# Mutating a minibinder against Campylobacter acetolactate synthase small subunit

The target is the acetolactate synthase small subunit from Campylobacter.

Target sequence: MKKKVIVLFVDNNPGVLARITLLFAQRGFNISSLTVSETCIENVSRISIVVDAKEEIITQVIKQSSKLVEVHCIHLPDETNMILKDLLLLKLYIKSCDRKKICLLADLYNAKMIDISDDSLILELVASPEIIDEYLEKMQEFEILEQTRTGITAMERGVVNFHCNL

Starting minibinder: GQAALRRFLAEVVAEARRRYPRKRLKVVQLDPDEVEVEDALRALRAADSGDPNEVVLVGYRNGGRSHVLVLVDRRIFIFMAPRQ

Structure prediction before any mutation:
Amino acid sequence: MKKKVIVLFVDNNPGVLARITLLFAQRGFNISSLTVSETCIENVSRISIVVDAKEEIITQVIKQSSKLVEVHCIHLPDETNMILKDLLLLKLYIKSCDRKKICLLADLYNAKMIDISDDSLILELVASPEIIDEYLEKMQEFEILEQTRTGITAMERGVVNFHCNL
Amino acid sequence: GQAALRRFLAEVVAEARRRYPRKRLKVVQLDPDEVEVEDALRALRAADSGDPNEVVLVGYRNGGRSHVLVLVDRRIFIFMAPRQ
């Protein structure tokens, strides 16, 4: 199923995120990813939402989001011009015989070893969602103690910038 | 009302002129006091000439709130007027 990124710019009032997620839940939207970050404008947050690329779903996201007074801009980016990134932290149990293979796989994917102990290590990978999925598939042969992903953050290439000016 | 929409549309047009000083602006204001987003998007597509040097702006009212659709460089922004 193709995915669509929709970006909301919202006033960062108490409860705004809860109200947004409730509206989507009430409509049965399948949200693959939701990330929130502050912008350069005080009290304005950027929310990146990834949904199925069905026109009906996209239209409903627009309709429901626009009902919230805190939402002042919705951006539907050019999908052909997007940068999509995710951050993986992956904690592995280390067996001595596995160290070389783990290092080789980390190098192959440009993952960083950010913590090393006698019995464990933590790998960091910043990459597209597809690359992270591929990496995790290859790392399944090791004992994974813990993994976490931030979810997709997205930014359109070029000089497009309406996000902060209203 | 349509007066409020006209004022908000003018604000977004001014912003678009500042952001895209070299592009031509095409501005449409939809007359009904209640326009669904589907119909506003249809109006946006109908106004779109395909010219990369064009910005299309469509103002409409929905739910007592003024909205402006902006199509520029193949992306769509939807601006909503601040609450009172």
């Amino acid at each position: 199923m193709k995915k669509k990124v929709i970006v909301l710019f919202v006033d960062n009032n108490p409860g705004v995120l809860a109200r947004i997620t409730l509206l989507f839940a009430q409509r049965g939207f399948n949200i693959s990813s939701l990330t929130v970050s502050e912008t350069c404008i005080e009290n304005v947050s950027r929310i990146s939402i990834v949904v199925d690329a069905k026109e009906e779903i996209i239209t409903q996201v627009i309709k429901q989001s626009s009902k919230l007074v805190e939402v002042h801009c919705i951006h539907l980016p050019d999908e052909t011009n997007m940068i999509l990134k995710d951050l993986l932290l992956l904690k592995l149990y280390i067996k001595s015989c596995d160290r070389k293979k783990i290092c080789l796989l980390a190098d192959l994917y440009n993952a960083k070893m950010i913590d090393i102990s006698d019995d464990s290590l933590i790998l960091e990978l910043v990459a597209s969602p597809e690359i992270i999925d591929e990496y995790l598939e290859k790392m399944q042969e090791f004992e994974i103690l813990e993994q976490t992903r931030t979810g997709i953050t997205a930014m359109e290439r070029g000089v497009v910038n309406f996000h902060c000016n209203l | 009302g349509q007066a409020a929409l006209r004022r908000f549309l003018a604000e977004v047009v001014a912003e678009a002129r500042r952001r895209y000083p070299r592009k031509r602006l095409k501005v449409v204001q939809l007359d009904p006091d209640e326009v669904e987003v589907e119909d506003a998007l249809r109006a946006l597509r109908a106004a779109d000439s395909g010219d990369p040097n064009e910005v299309v702006l469509v103002g409409y009212r929905n739910g007592g709130r003024s909205h402006v659709l902006v199509l520029v460089d193949r992306r769509i922004f939807i601006f909503m007027a601040p609450r009172q």

The structures here are predictions, and each verdict on binding is computed from them rather than measured.

## R65W/V72I

Problem: On the binder's third strand, R65 hydrogen-bonds to the backbone of target L68, V69 and V71, while V72 grazes target F162. What does R65W/V72I do to the starting design?

Solution: Predicted binding is unchanged, so the starting design remains the current lead. W65 makes no lasting contact, I72 rests against target F162, and binder Y20 gains a hydrogen bond to the backbone of target N161. Gains and losses may cancel.

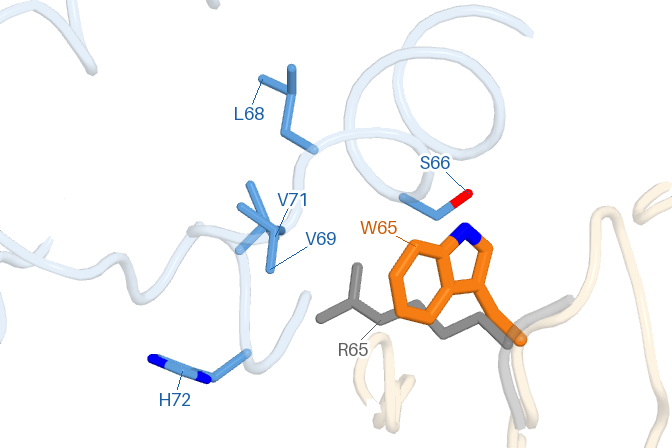
R65W near target L68, V69 and V71, with the old side chain gray, the new one orange and target residues blue. These views use one predicted model apiece and draw its polar contacts as dashes; only those that persist from model to model count as bonds in the text.

## R74G

Problem: Binder loop residue R74 forms a salt bridge with target D78 and a hydrogen bond with target T80. What happens when R74G removes the side chain?

Solution: Affinity is expected to hold, and the current lead stays. G74 loses both interactions. Polar pairs on a loop compete with water, which may explain their small net worth.

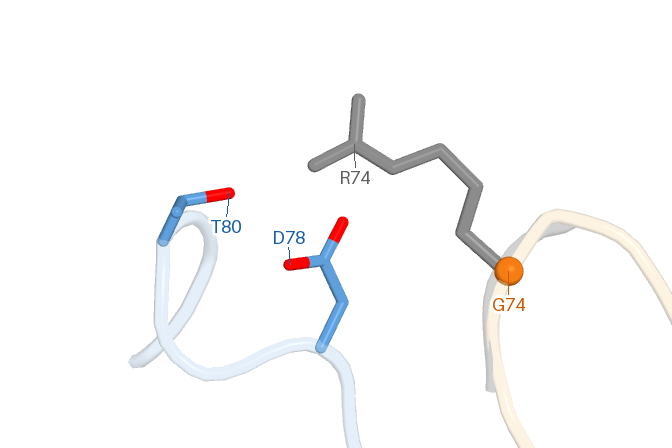
R74G beside target D78 and T80.

## R74G/M80I

Problem: M80, on the binder's fourth strand, lies against target S66 and V71 through I74, and pairs its backbone with target H72. How does M80I fare together with R74G, which removes the bridge to target D78?

Solution: The mutant is predicted to bind about as well as the current lead and is set aside. G74 only skims target D78. I80 keeps the backbone bond and touches target S66 and H72, so methionine's longer reach seems dispensable.

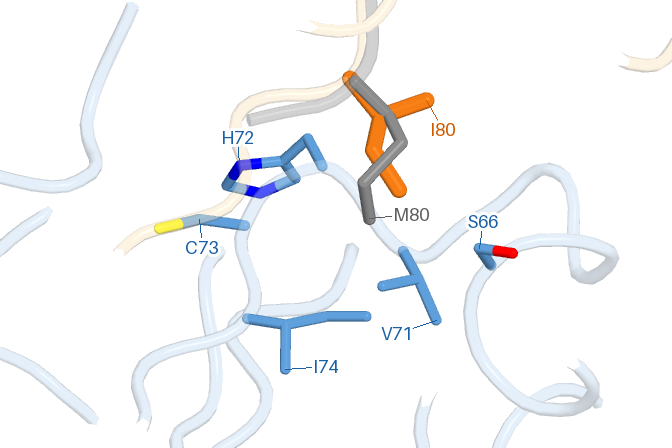
M80I with target S66, V71, H72, C73 and I74.

## E38F/H67Y

Problem: E38, on the binder's second helix, touches target T59 and forms a salt bridge with target K63. H67, on the third strand, brushes target S66. What follows from making both aromatic?

Solution: E38F/H67Y is predicted to weaken binding and is dropped. F38 loses the bridge and only grazes target E55 and T59, while Y67 contacts target S66 and hydrogen-bonds to its backbone. Binder R65 also stops resting against target V69. Losing the charge pair is a plausible cause, but neither mutation is tested alone.

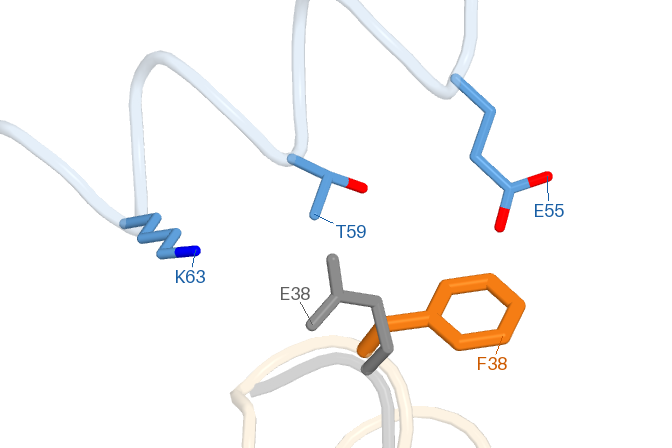
E38F near target E55, T59 and K63.

## E15L

Problem: E15, on the binder's first helix, leans against target F162. How does the hydrophobic leucine of E15L compare?

Solution: No change in affinity is predicted, and the current lead stands. L15 touches target L166 instead, apparently trading one nonpolar contact for another.

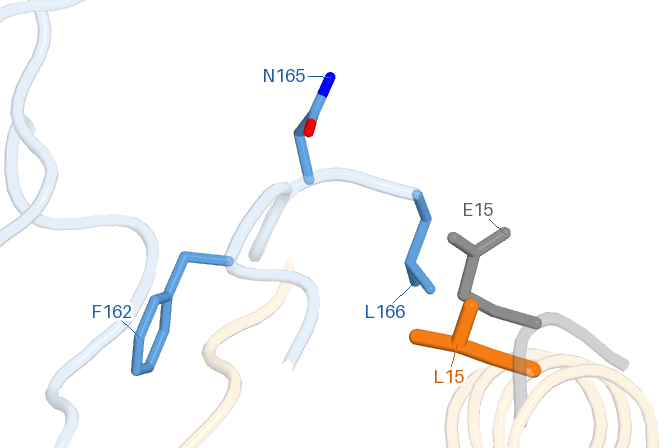
E15L near target F162 and L166.

## M80P

Problem: Binder M80 touches target S66 and V71 through I74, and hydrogen-bonds to the backbone of target H72. What does proline, which has no backbone NH, do here?

Solution: M80P leaves predicted binding about the same and is not kept. P80 loses the hydrogen bond and makes only glancing contacts, and binder R65 loses its bond to target V71. Binder F77 and I78 gain contacts with target C73 and L76, respectively, which may compensate.

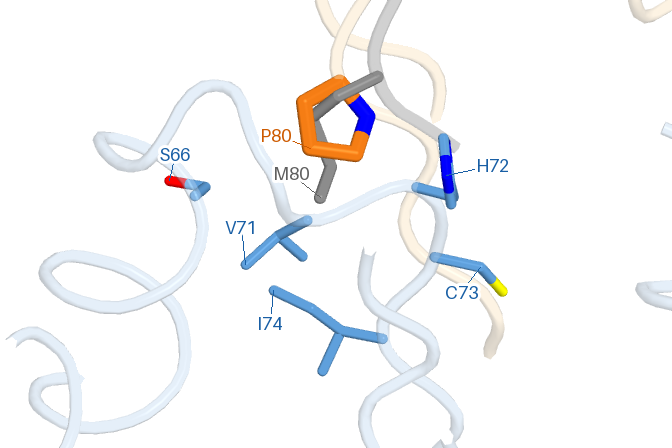
M80P beside target S66, V71, H72, C73 and I74.

## F79M

Problem: F79, on the binder's fourth strand, sits against target C73, F162 and L166. What is the effect of exchanging its ring for a flexible chain?

Solution: F79M is predicted neither to stabilize nor to destabilize the complex, so the current lead stays. M79 reaches the same residues, suggesting that hydrophobic bulk matters more here than aromaticity.

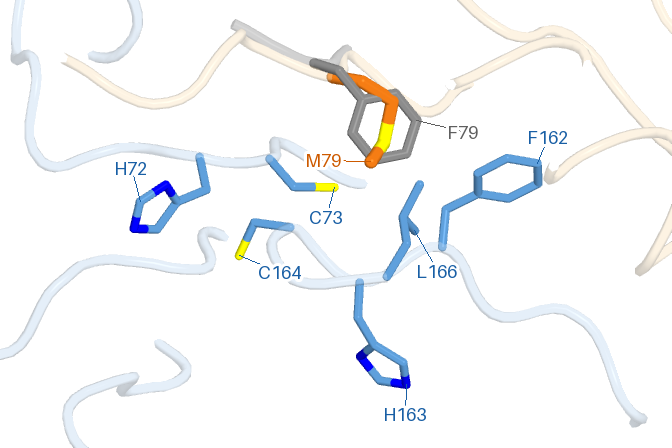
F79M near target C73, F162 and L166.

## F77W

Problem: On the same binder strand, F77 contacts target H75 and F162. How does the larger ring system of F77W fare?

Solution: The mutation is expected to enhance affinity, and this mutant becomes the current lead. W77 keeps both contacts and adds target C73, although binder F79 loses touch with target L166. The broader indole probably covers this largely nonpolar patch more fully.

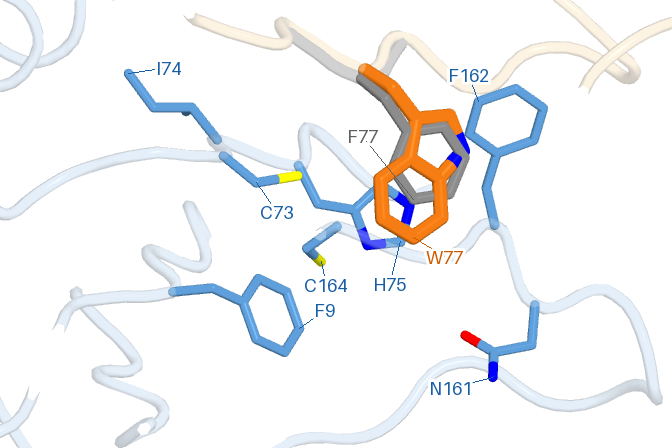
F77W among target F9, C73, H75 and F162.

## V72S

Problem: In the current lead, V72 on the binder's third strand has no persistent contact with the target. What does a small polar serine do there?

Solution: Predicted binding is unchanged, and V72S is not adopted. S72 also stays clear of the target, which probably explains the tolerance. Binder F79 exchanges contact with target C164 for L166.

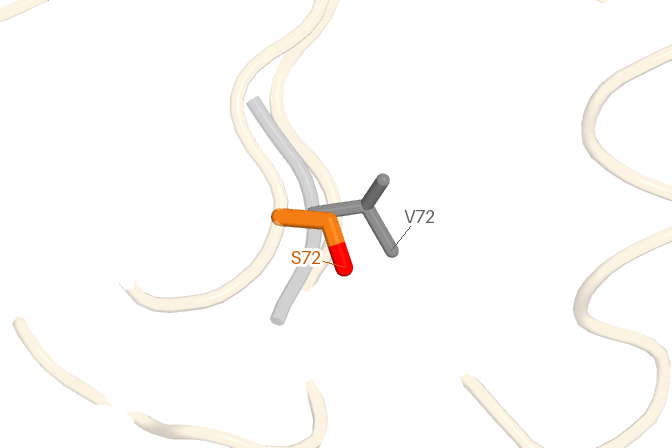
V72S, with no target residue close enough to be drawn.

## P82Y/R83K

Problem: In the binder's C-terminal loop, P82 grazes target L166 and R83 lies against target V69. What comes of P82Y/R83K?

Solution: Expected affinity stays level, and the current lead is retained. Y82 rests on target H72 and hydrogen-bonds to it and to target D11, while K83 loses V69. Binder F79 regains target L166. These changes may offset one another, or contacts from a chain end may count for little.

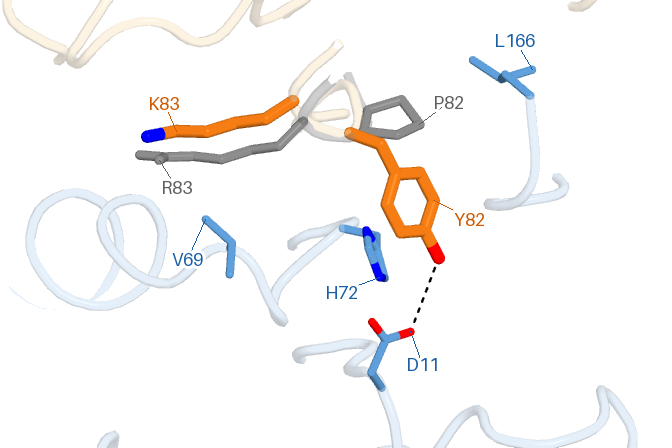
P82Y/R83K near target D11, V69, H72 and L166.

## R75E

Problem: R75, on the binder's fourth strand, forms a salt bridge with target E156. What happens when R75E reverses its charge?

Solution: R75E is predicted to strengthen binding and joins F77W in the current lead. The bridge is gone, but E75 hydrogen-bonds to target H75 and lies against target H75, P77 and D78. Binder F79 also recovers target L166. A shorter side chain able to bond with the histidine may suit this spot better than arginine.

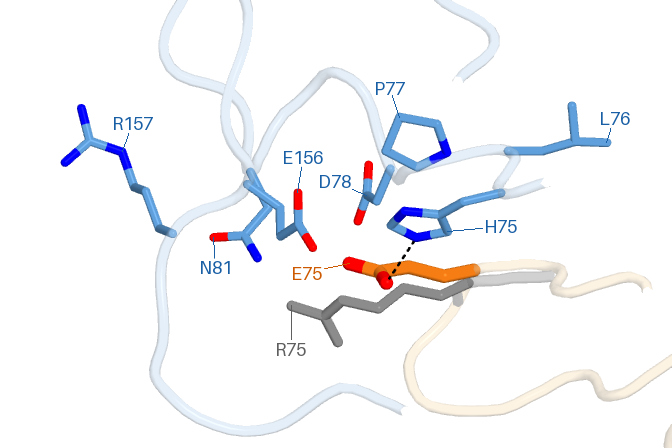
R75E near target H75, P77, D78 and E156.

## V72S

Problem: With W77 and E75 in place, binder V72 lightly touches target F162. What does V72S do in this setting?

Solution: The predicted stability of the complex is much the same, so the current lead keeps valine. S72 has no lasting contact. Binder W77 gains contact with target F9 and a hydrogen bond to target H75, while binder A16, Y20 and E75 stop resting against target F162, V160 and H75, respectively. The shifts appear to balance.

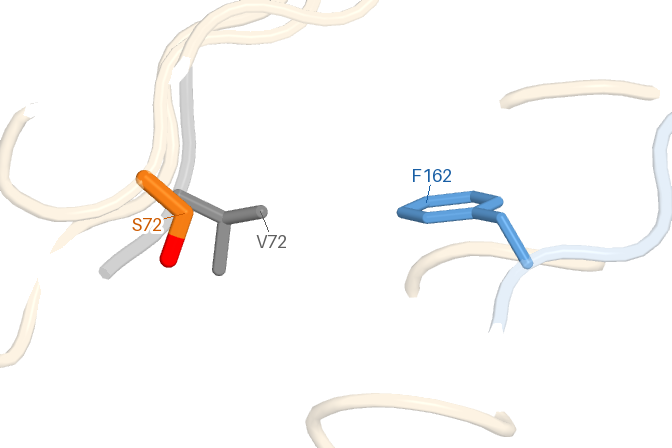
V72S beside target F162.

## V72S/M80I

Problem: Binder V72 skims target F162, and binder M80 spans target S66 and V71 through I74. How does shortening both play out?

Solution: V72S/M80I is expected to leave affinity as it is and is not carried forward. S72 is out of contact, and binder W77 again reaches target F9. I80 keeps target S66, H72 and the backbone bond, further suggesting that position 80 needs little reach.

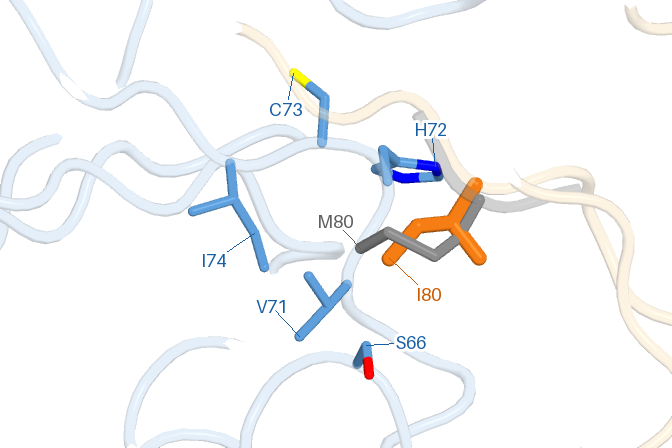
M80I against target S66, V71, H72, C73 and I74.

## I76L

Problem: I76, on the binder's fourth strand, meets target L76 through both nonpolar contact and a backbone hydrogen bond. What does its isomer leucine change?

Solution: Predicted binding is unaffected, and the current lead stays. The binder's new leucine keeps both interactions, so the position of the side-chain branch seems unimportant.

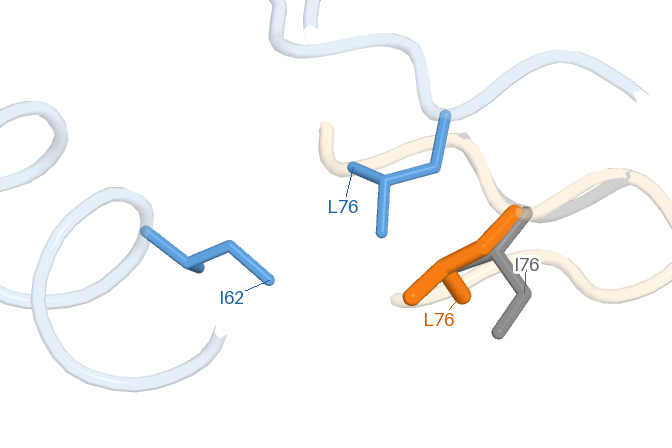
I76L near target I62 and L76.

## Y20I/I76Y

Problem: Binder loop residue Y20 covers target V160 and F162, and binder I76 pairs with target L76. What results from Y20I/I76Y?

Solution: The mutant matches the current lead in predicted affinity and does not replace it. I20 and Y76 keep the old contacts, and Y76 adds target I58. Binder V37 gains target I62, and binder L41 gains target I58 and T59, but binder R19 loses target N161 and F162. Gains on one flank may offset losses on the other.

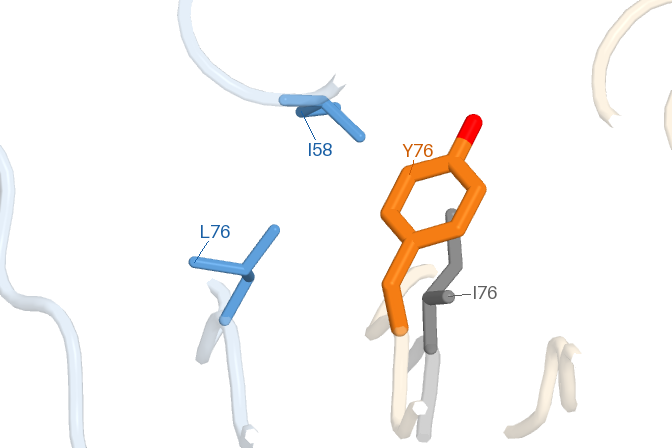
I76Y near target I58 and L76.

## D73G

Problem: D73, in the loop before the binder's fourth strand, makes slight contact with target D78. What does removing this acid do?

Solution: D73G makes no real difference to predicted binding and is left out. G73 is clear of the target, binder W77 gains a hydrogen bond to target H75, and binder R19 and E75 lose contact with target N161 and D78, respectively. Any repulsion between the aspartates is probably minor.

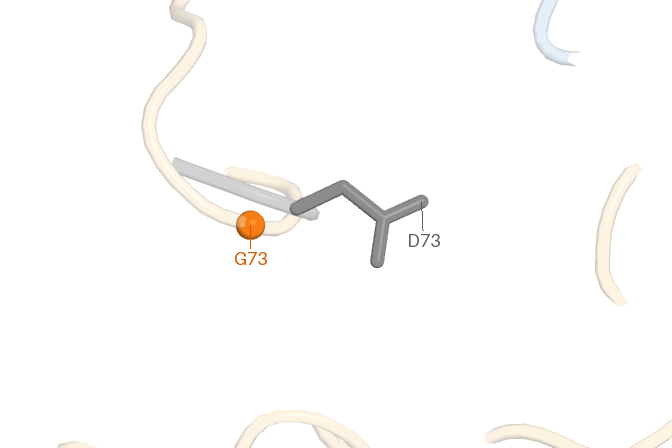
D73G, with no target residue near enough to be shown.

## V72S/E75S

Problem: Binder V72 brushes target F162, while binder E75 hydrogen-bonds to target H75 and touches target P77 and D78. How does serine fare at both positions?

Solution: V72S/E75S is predicted to stabilize the complex and becomes the current lead. S75 hydrogen-bonds to target H75 and E156, while S72 makes no lasting contact. Binder W77 gains target F9 and a hydrogen bond to target H75, as it does with V72S alone. Since that mutant shows no predicted gain, E75S is the likely source here. A small neutral hydroxyl can bond with both partners without placing negative charge near target D78 and E156.

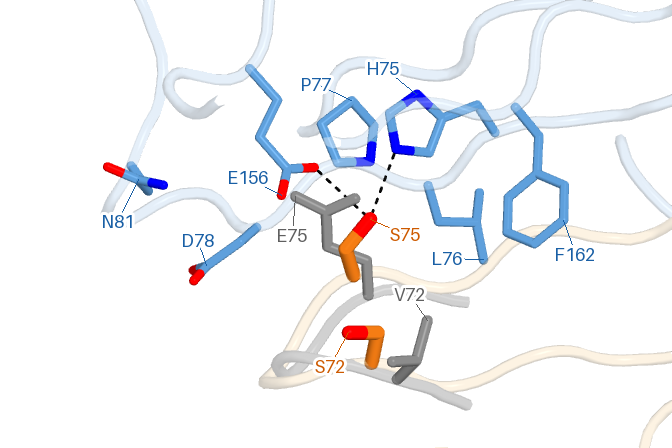
V72S/E75S near target H75, P77, D78, E156 and F162.

## What this target wants from a binder

The best design overall carries V72S/R75S/F77W relative to the start, and its predicted binding is greatly improved, with a confidently modelled interface.

Final sequence: GQAALRRFLAEVVAEARRRYPRKRLKVVQLDPDEVEVEDALRALRAADSGDPNEVVLVGYRNGGRSHVLVLSDRSIWIFMAPRQ

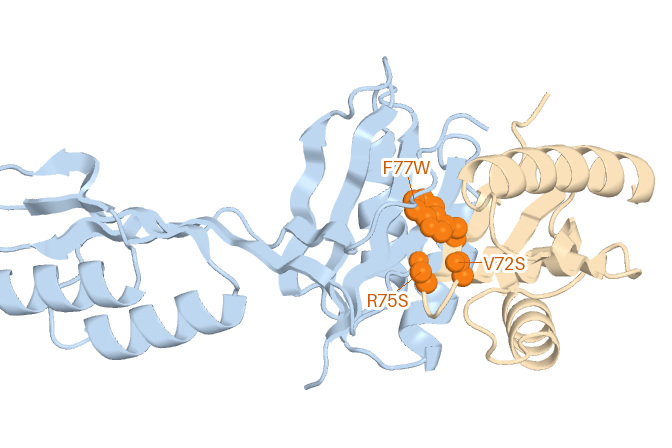
The final complex, with the target pale blue, the binder pale orange and side chains that differ from the start as orange spheres.

The predictions favor a binder strand that pairs with the target's own, with binder I76, I78 and M80 bonding to the backbone of target L76, I74 and H72. Along it, they favor a large aromatic at position 77, where tryptophan covers target F9, C73, H75 and F162. Position 75 does best with a small, neutral hydrogen-bonding side chain for target H75 and E156, and less well with arginine despite its salt bridge.

Binder positions 76, 78 and 79 carry nonpolar contacts. Position 76 accepts leucine or, alongside Y20I, tyrosine, and position 79 accepts methionine, while I78 is untested. The binder's first helix and Y20 cover the target's tail around F162. Positions 72 to 74 and 80 are tolerant, and added contacts from position 82 bring no predicted gain in the mutant tried.

On the other flank, binder E36 and E38 form salt bridges with target K63. The change to avoid is E38F/H67Y, which is expected to reduce affinity, so keeping an acid at position 38 is the cautious reading.